The starting design was an antibody Fv, modelled against a bacterial SRPBCC domain-containing protein. Its light chain (LC) lay mainly across the target's strands, its heavy chain (HC) reached toward a neighbouring loop and helix, and both chains met at a second loop.

Target sequence: MFAAIATPKGLDAWWTMHSSGAAQTDAVWQLGFGPEYNWHATITICEPNRAIEWTLTDAMEDWLQTRVGFRLAEAEGVTTVEFYHRGWAEPSKHFCISSYCWATYLRLLKRYVERGEVVSYTARDEA

Starting design: VH: EVQLVQSGAEVKKPGASVKVSCKASGYTFTNYYIHWVRQAPGQGLEWMGRILKSSSRTNYAQKFQGRVTMTRDTSISTAYMELSRLRSDDTAVYYCARGNLQYWGQGTLVTVSS VL: QSVLTQPPSVSEAPRQRVTISCSGSSSNIGAFSVHWYQQLPGKAPKLLIYYNDQRAAGVSDRFSGSKSGTSASLAISGLQSEDEADYYCAAQDYKTYSIVFGGGTKLTVL

Computed backbone of the complex, before any changes:
């Protein structure tokens, strides 16, 4: 699970088209979503196998300075994954659309981790 | 389909200013950066800066800081680049480009001569 | 002087293969992906390759890109006369908050 959310290879399997960076506090990341979207983030929390958080430093305007993060908890062979996207200035229309898109991508994360399924980037937006 | 259409060629004297426009068509692009890149005759590409939404979301190359102003009018899907205190080595083709330089305008020749 | 270093020119015979190198630093190519642009004479630049090795829509599979460390390479196989152009590499740079270009490489098909 942690590799799927904290490595470029992992993120590229369910979320980003292309990414780069290391899972280390203060590391600079590239988060790419096609040829027009080449965003940057900084790791603000990294606890190996337990938590990771990016702060968006270059993104679309309403994502700037927001935080995207995961927390993992394991009990009795089950890993609980908590996801958040915090720090929005206001509950905009794009906030609502992003929340819907996150639900779609988080289902792809589950398929990747549990079954090894990788949906091609261009097919990921199919609802 | 995305198209970027720029204003026509301009001839300016040293010390003047020029304002080049770049109109986007196809879809609304308020959440895309518009970049400006110039190319002097026989020279390579030079990034000048970018704007995301309003002038409050600009990044300028250090070389142009203090001489360049990038603005945007989202109501008419148009971006502008204004370069002041022109000198002869500002003679170039000025391009606008959308996103991470995927879609380019046709270019605007600005000639600075006395 | 361009921030990224490219050879000023390369040449090769038709149907052959050529590579164009691009060298940068840890704050640009070392951290972020490389993109490649083709500029035909008198035309605006056109995106060829993004994210190091992804071809833009409509770009022939004769074009390929790669990156290693702080260096990148564009390869063109099966050279054709319409490939004569200037080629530029580009990357974002996190120290200057800018896009940096190579100086460009003029490709001649002999």
């Amino acid at each position: 699970m942690f590799a799927a959310i904290a490595t470029p290879k992992g993120l590229d399997a369910w979320w980003t088209m292309h990414s780069s960076g290391a899972a280390q506090t203060d590391a600079v990341w590239q988060l790419g979503f096609g040829p027009e979207y080449n965003w940057h983030a900084t790791i603000t929390i990294c606890e190996p196998n337990r938590a990771i958080e990016w702060t968006l430093t270059d993104a679309m305007e309403d994502w700037l300075q927001t935080r995207v993060g995961f927390r993992l908890a394991e009990a009795e062979g089950v890993t609980t994954v908590e996801f958040y996207h915090r720090g929005w200035a206001e509950p905009s229309k794009h906030f609502c659309i992003s929340s819907y898109c996150w639900a779609t991508y988080l289902r792809l994360l589950k398929r990747y981790v549990e079954r090894g399924e990788v949906v091609s980037y261009t097919a990921r937006d199919e609802a | 389909e995305v198209q970027l259409v720029q204003s026509g060629a301009e001839v300016k004297k040293p010390g003047a200013s020029v304002k080049v426009s770049c109109k986007a068509s196809g879809y609304t692009f308020t959440n895309y950066y518009i970049h400006w890149v110039r190319q002097a005759p026989g020279q390579g590409l030079e990034w000048m800066g970018r704007i995301l939404k309003s002038s409050s979301r600009t990044n300028y190359a250090q070389k142009f800081q203090g001489r360049v102003t990038m603005t945007r009018d989202t109501s008419i899907s148009t971006a502008y680049m204004e370069l002041s205190r022109l000198r002869s080595d500002d003679t170039a083709v000025y391009y606008c480009a959308r996103g991470n330089l995927q879609y380019w305008g046709q270019g605007t020749l600005v000639t600075v001569s006395s | 002087q361009s921030v990224l270093t490219q050879p000023p020119s390369v040449s090769e015979a038709p149907r052959q293969r050529v590579t164009i190198s691009c060298s940068g630093s840890s704050s640009n190519i070392g951290a972020f992906s490389v993109h490649w642009y083709q500029q035909l004479p008198g035309k605006a630049p056109k995106l060829l390759i993004y994210y190091n090795d992804q071809r833009a829509a409509g770009v022939s599979d004769r074009f390929s890109g790669s990156k290693s460390g702080t260096s990148a390479s564009l390869a063109i196989s099966g050279l054709q006369s319409e490939d004569e152009a200037d080629y530029y590499c580009a990357a974002q740079d996190y120290k200057t908050y800018s896009i940096v270009f190579g100086g460009g490489t003029k490709l001649t098909v002999l």

All structures and outcomes described here were computed rather than measured. Residues are numbered sequentially along each chain, not by an antibody scheme, and those without an HC or LC label belong to the target.

The shared loop was Gly34 to Glu36. LC Tyr51 hydrogen-bonded to the backbone in and around it, while HC Arg98 formed a salt bridge with Glu36. On the strands, LC Ser33 hydrogen-bonded to Gln30, and LC Gln92 to Asn38 and His40. Farther along, HC Tyr33 and HC Arg50 held Asp58.

## Mutant 1: HC R57N, LC F32Y, LC S33N

Before these mutations, HC Arg57 rested on target Leu64, and LC Phe32 covered Val28, Gln30 and His40. LC Ser33 lay against His18 and hydrogen-bonded to Gln30 through both backbone and side chain. The mutant showed a large loss of predicted affinity.

No reliable binding pose emerged, so contacts could not explain the loss, and no single mutation could be blamed.

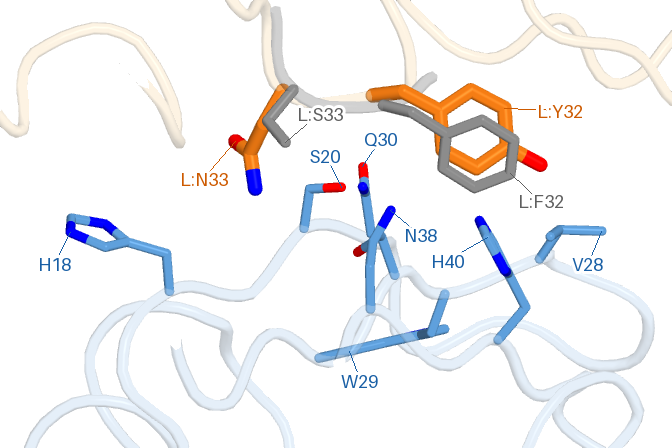
LC F32Y and LC S33N near target Val28, Gln30 and His40, with old side chains in gray, new ones in orange and target residues in blue. These views use one predicted model apiece and draw its polar contacts as dashes; the description keeps to bonds found in a majority of the models.

## Mutant 2: LC F32Y, LC S33N, LC Q92L

The same pair of mutations beside target Gln30 was combined with leucine in place of LC Gln92, the hydrogen-bond partner of Asn38 and His40. On evaluation, this binder was predicted to bind far more weakly than the starting design.

Its placement on the target was again uncertain. Leucine cannot make glutamine's side-chain hydrogen bonds, but the two mutations shared with mutant 1 were also suspects.

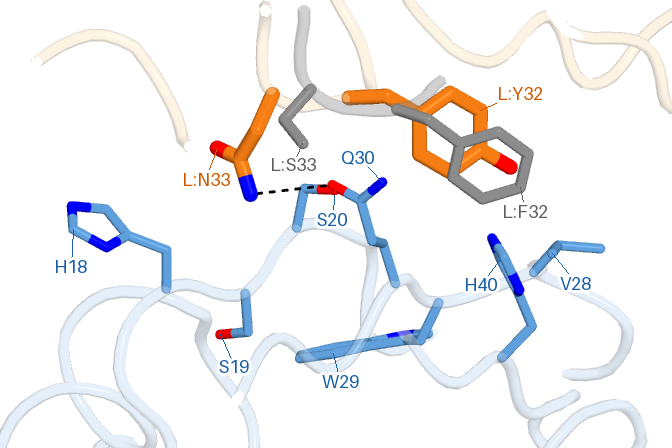
LC F32Y and LC S33N with target His18, Val28, Gln30 and His40.

## Mutant 3: HC L52I

HC Leu52, which packed against target Glu61, became its isomer isoleucine. The bottom line was poorer predicted binding.

HC Ile52 only grazed Glu61 and Leu64 in this model, and a new hydrogen bond from HC Ser55 to Glu61 did not make up the difference. Isoleucine branches closer to the backbone than leucine, a shape that may suit this spot less well despite similar hydrophobicity.

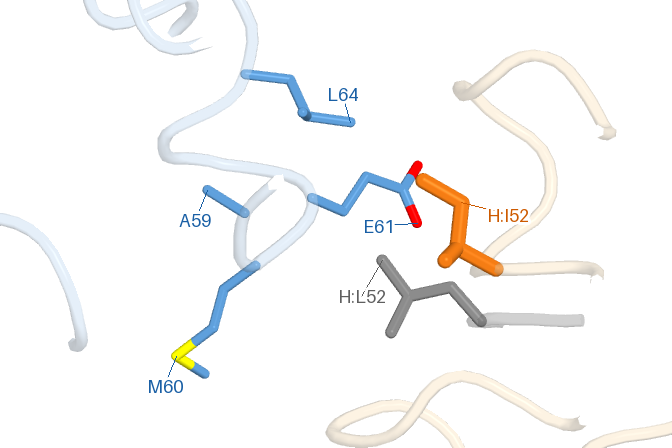
HC L52I beside target Met60, Glu61 and Leu64.

## Mutant 4: LC S33N

LC Ser33, in contact with target His18 and Gln30, was now changed alone. In the prediction, this mutant behaved as a severely compromised binder.

It gave no trustworthy pose. This mutation was enough for a large loss and could account for mutants 1 and 2. A plausible reading is that serine fits a closely arranged polar site where the larger amide disturbs its surroundings.

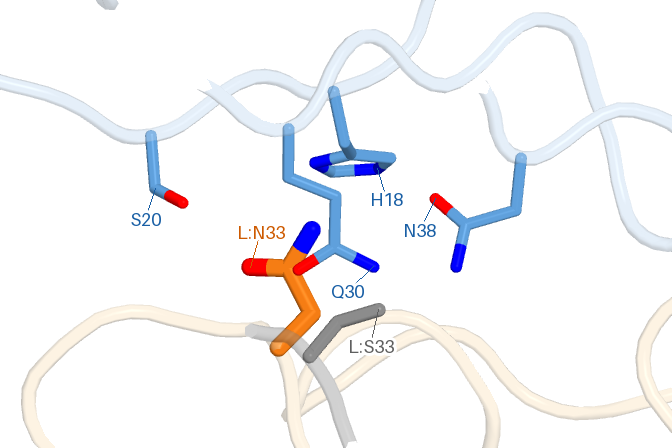
LC S33N among target His18, Ser20, Gln30 and Asn38.

## Mutant 5: HC R57N

HC Arg57, which leaned on target Leu64, was shortened to a neutral asparagine. The resulting binder was a predicted hit comparable to the starting design, which was retained.

HC Asn57 kept only a faint contact with Leu64. Arginine's reach and charge apparently contributed little here, making this mutation an unlikely cause of the loss in mutant 1.

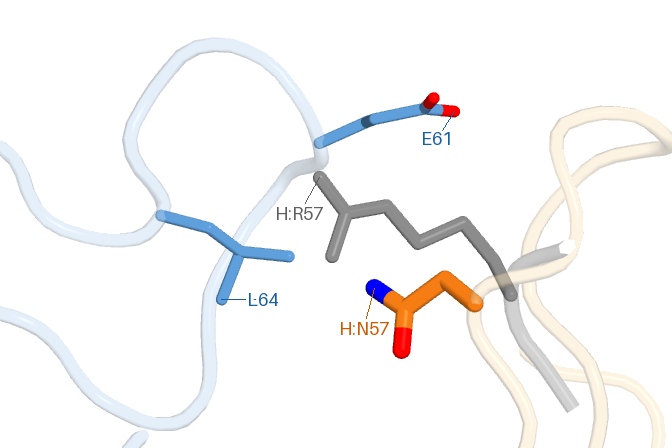
HC R57N near target Glu61 and Leu64.

## Mutant 6: HC Q102V

Valine replaced HC Gln102, a CDR-H3 residue lying against target Pro35 and Glu36. The mutation brought a gain in predicted affinity.

HC Val102 touched the same residues, so a change of partners did not explain the gain. A compact nonpolar side chain may better suit the proline ring and glutamate's methylene groups, and it has less flexibility to lose on binding. This became the best design so far, and HC Q102V was carried forward.

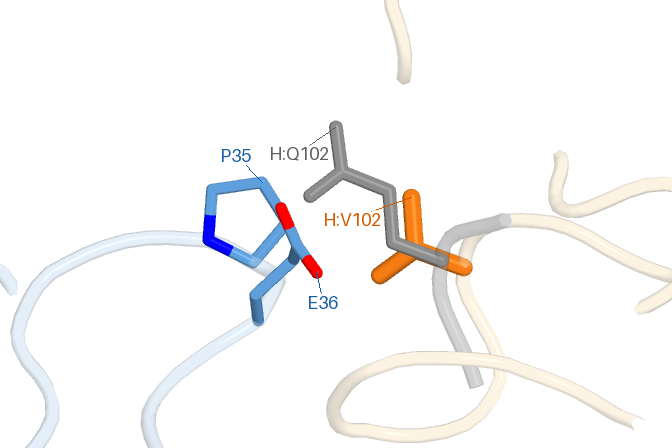
HC Q102V beside target Pro35 and Glu36.

## Mutant 7: HC L52I, LC F32Y, LC Q92L

These mutations altered HC Leu52 on target Glu61, LC Phe32 over Val28, Gln30 and His40, and LC Gln92 at Asn38 and His40. When evaluated, the binder was expected to bind more weakly than the best design so far.

HC Ile52 still met Glu61, but LC Tyr32 lost His40 and the unmutated LC Tyr94 lost Val28. LC Leu92 stayed against His40 without the hydrogen bonds to it or Asn38. Those missing bonds may have mattered, although HC L52I had already been unfavorable alone.

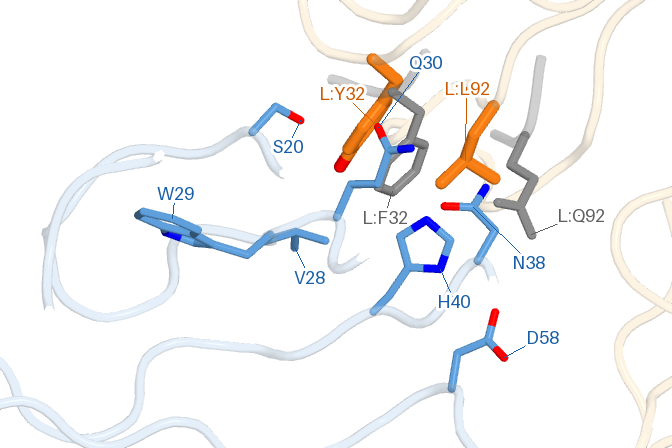
LC F32Y and LC Q92L with target Val28, Gln30, Asn38 and His40.

## Mutant 8: LC Y51R

Arginine replaced LC Tyr51, which nestled against target Met17, His18, Gly32 and Gly34 and hydrogen-bonded to the backbone of Phe33, Gly34 and Tyr37. The verdict was far poorer predicted binding.

The complex could not be modelled with confidence. Glycines leave the backbone accessible to a flat ring, and tyrosine presents its hydroxyl in a fixed direction. A flexible, charged arginine probably could not reproduce that fit.

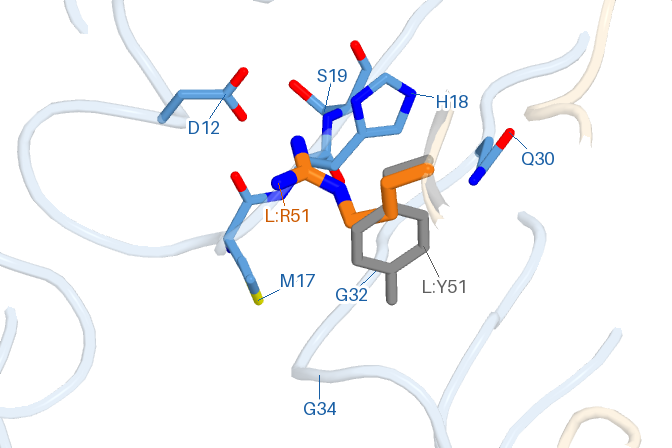
LC Y51R, laid onto the earlier design's pose, near target Met17, His18, Gly32 and Gly34.

## Mutant 9: HC L52I, LC F32Y, LC A56E

HC Leu52, on target Glu61, and LC Phe32, on Val28, Gln30 and His40, were mutated along with LC Ala56, which had no steady target contact. In the model, this mutant behaved as a compromised binder relative to the best design so far.

HC Ile52 contacted Met60 and Glu61, LC Tyr32 lost Val28, and LC Glu56 brushed Pro35. Hydrogen bonds appeared from HC Tyr32 to Tyr37 and from the HC Ser54 backbone to Glu61. These mixed changes did not explain the loss, a reminder that added hydrogen bonds need not improve a design.

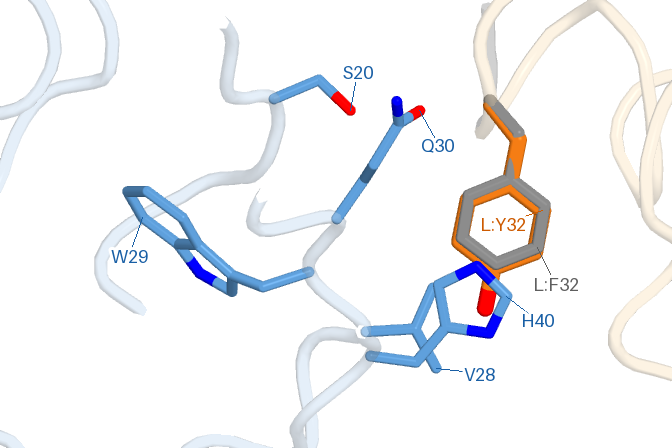
LC F32Y beside target Val28, Gln30 and His40.

## Mutant 10: LC S33N

Asparagine again replaced LC Ser33 at target His18 and Gln30, this time with HC Q102V present. The binder was a far weaker predicted hit than the best design so far.

This time there was a pose to inspect. LC Asn33 hydrogen-bonded to His18 and kept the backbone bond to Gln30, but the side-chain bond to Gln30 was gone. LC Gln92 also lost its bond to Asn38, and LC Tyr94 came off Val28, suggesting that the extra bulk unsettled neighbouring contacts.

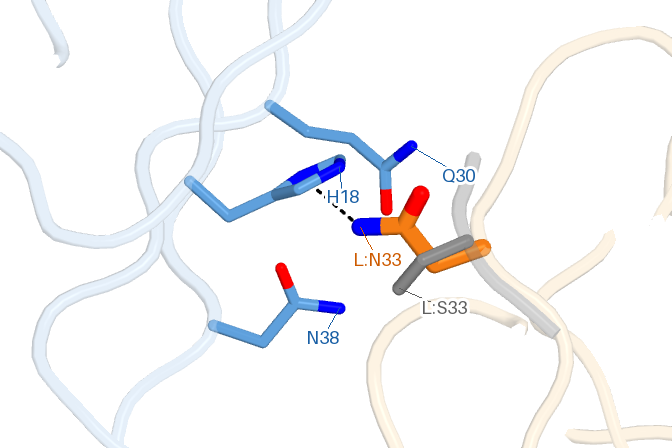
LC S33N with target His18, Gln30 and Asn38.

## Mutant 11: HC Y32H, HC L52I, LC A31T

In the best design so far, HC Tyr32 only skimmed target Glu36, HC Leu52 rested on Glu61, and the LC Ala31 backbone hydrogen-bonded to Ser20. Mutating all three left predicted affinity at about parity, and none was kept.

HC His32 packed against and hydrogen-bonded to Glu36 and Tyr37, while HC Ile52 retained Glu61. LC Thr31 kept the Ser20 bond and reached Val28, but LC Ser33 lost His18. The added contacts may have offset a cost from HC L52I, though the effects could not be separated.

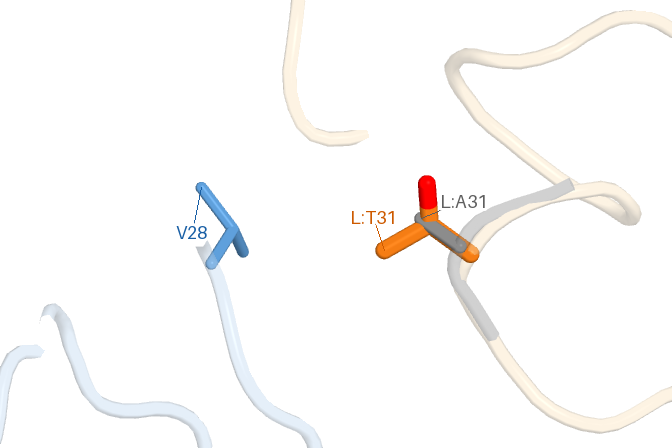
LC A31T beside target Val28.

## Mutant 12: HC N31D

HC Asn31, in marginal contact with target Tyr37 and Met60, became the similarly sized but negative aspartate. This binder was computed to bind about as strongly as the best design so far, which stayed unchanged.

HC Asp31 settled against Met60 and made a backbone hydrogen bond to Tyr37, and HC Phe29 reached Ile97. Meanwhile, HC Tyr33 lost its bond to Asp58 and LC Ser33 left His18. Gains and losses appeared to cancel.

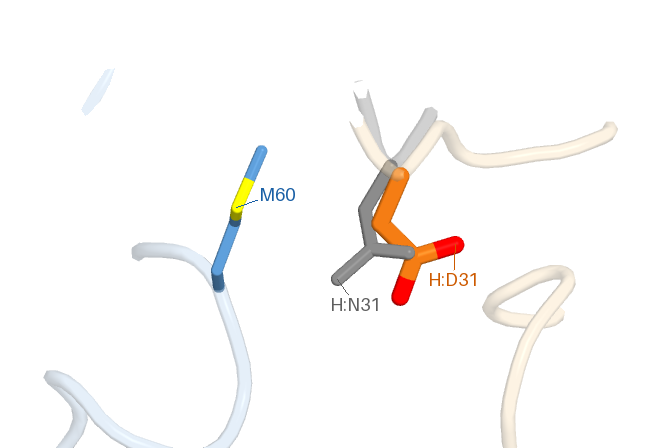
HC N31D beside target Met60.

## Mutant 13: HC R50F, HC R98P, LC Y50N

HC Arg50 and HC Arg98 formed salt bridges with target Asp58 and Glu36, respectively, and the framework residue LC Tyr50 lay against Met17 and Pro35. The net result of replacing them was much poorer predicted binding.

No dependable pose was found. Removing the salt bridges, losing the tyrosine ring and constraining the base of CDR-H3 with proline could each have contributed.

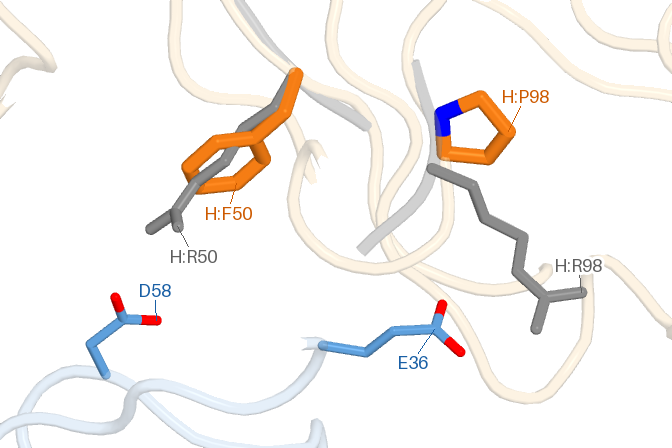
HC R50F and HC R98P, laid onto the earlier design's pose, with target Glu36 and Asp58.

## Mutant 14: LC A56E

LC Ala56, which lacked a consistent target partner, was changed to glutamate alone. The modelled mutant behaved as a binder roughly equivalent to the best design so far and was not adopted.

LC Glu56 scarcely reached Pro35, so its charge probably stayed in solvent. This pointed to HC L52I, LC F32Y or both as the source of the loss in mutant 9.

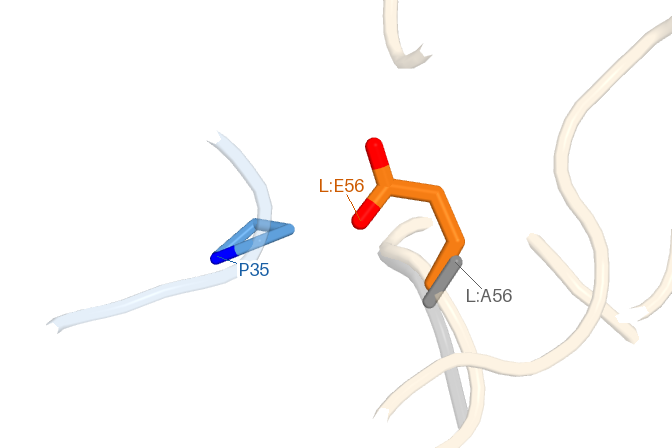
LC A56E near target Pro35.

## Mutant 15: HC N100K

Lysine replaced HC Asn100, which sat against target Asn38. The binder emerged as a much weaker predicted hit than the best design so far.

The pose was too uncertain to read. Although the target offers acidic residues in this region, a long, charged side chain may not fit where a short, neutral one sat.

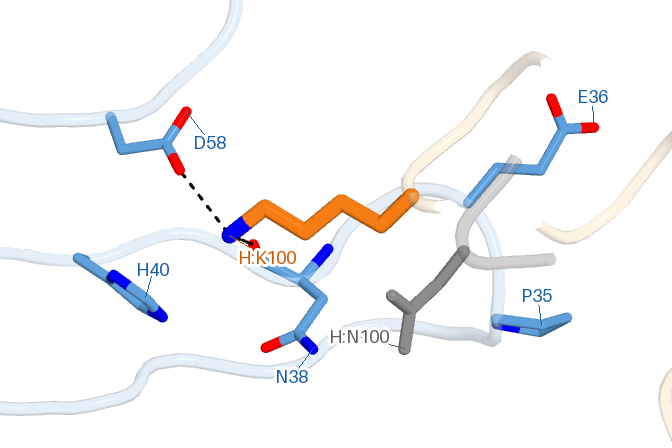
HC N100K with target Glu36, Asn38, His40 and Asp58.

## Mutant 16: HC Y32F, HC N100L, LC Y50H

HC Tyr32, lightly touching target Glu36, lost its hydroxyl. HC Asn100, on Asn38, became leucine, and LC Tyr50, on Met17 and Pro35, became histidine. Predicted affinity fell sharply.

There was no convincing pose to interpret. Together with mutant 15, the result suggested a preference for a small polar residue at HC position 100, but the other two mutations could also have been responsible.

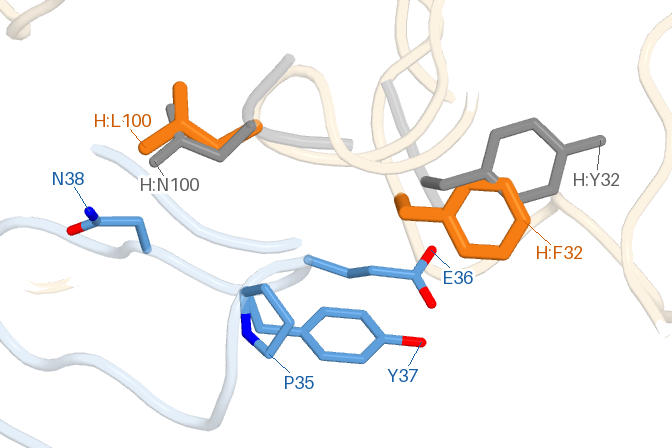
HC N100L and HC Y32F beside target Pro35, Glu36, Tyr37 and Asn38.

## Mutant 17: HC R98W, LC Q54F, LC Y94V

Before mutation, HC Arg98 paired with target Glu36, LC Gln54 hardly reached Met17, and LC Tyr94 rested on Val28. On evaluation, the new binder was predicted to bind more strongly than the best design so far, and all three mutations were kept.

HC Trp98 lay against Glu36 and Tyr37, LC Phe54 packed against Met17, and LC Val94 retained Val28. Elsewhere, HC Asn100 gained a hydrogen bond to the Pro35 backbone, and LC Tyr97 gained one to Thr57. LC Tyr97 also packed against His40, while LC Gln92 ceased to. Broader nonpolar contact may have outweighed the lost salt bridge, but no mutation could be credited individually.

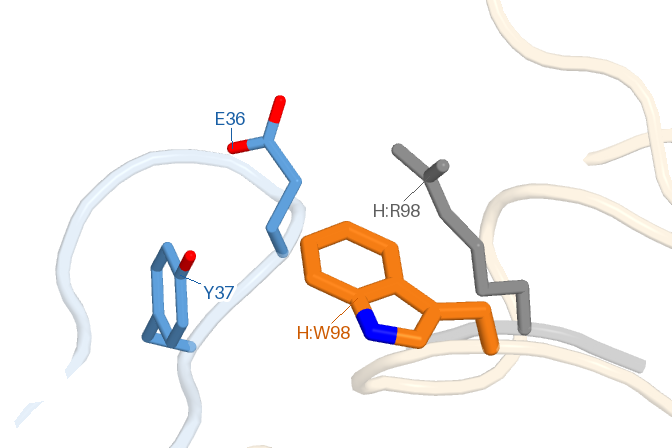
HC R98W beside target Glu36 and Tyr37.

## The final design

Mutant 17 was the best overall, carrying HC R98W, HC Q102V, LC Q54F and LC Y94V. Its predicted binding was far better than that of the starting design, with moderate confidence in the modelled interface.

Final design: VH: EVQLVQSGAEVKKPGASVKVSCKASGYTFTNYYIHWVRQAPGQGLEWMGRILKSSSRTNYAQKFQGRVTMTRDTSISTAYMELSRLRSDDTAVYYCAWGNLVYWGQGTLVTVSS VL: QSVLTQPPSVSEAPRQRVTISCSGSSSNIGAFSVHWYQQLPGKAPKLLIYYNDFRAAGVSDRFSGSKSGTSASLAISGLQSEDEADYYCAAQDVKTYSIVFGGGTKLTVL

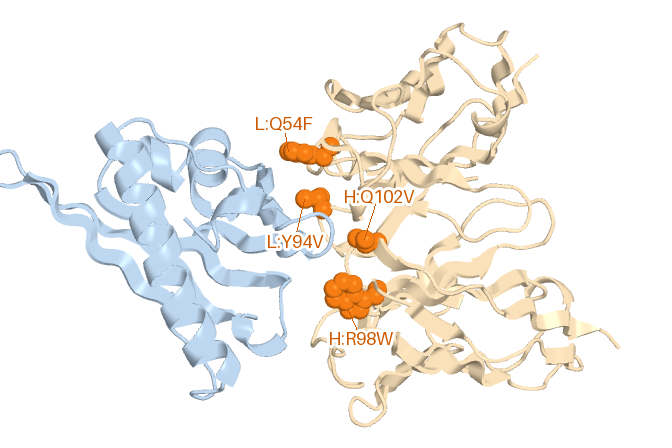
The whole final complex, with the target in pale blue, the binder in pale orange and side chains that differ from the start as orange spheres.

## What this target wants

The predictions favored nonpolar packing around a preserved set of hydrogen bonds. Those bonds came from LC Tyr51 at the target backbone around Gly34, the small LC Ser33 at Gln30, LC Gln92 at Asn38 and His40, and the short, neutral HC Asn100 at Pro35 and Glu36. HC Tyr33 and the positive HC Arg50 held Asp58, although neither was tested alone.

For packing, the clearest evidence favored a compact valine at HC position 102, against Pro35 and Glu36. Aromatic side chains at HC position 98, by Glu36 and Tyr37, and LC position 54, by Met17, were favored as a set with LC Val94 on Val28.

The predictions argued strongly against LC S33N, LC Y51R and HC N100K, and plainly against HC L52I alone. LC F32Y, LC Q92L, HC Y32F, HC R98P, HC N100L and replacements of HC Arg50 or LC Tyr50 appeared only in unfavorable combinations, so their individual costs remained unknown. HC N31D, HC R57N and LC A56E were tolerated but offered no predicted gain.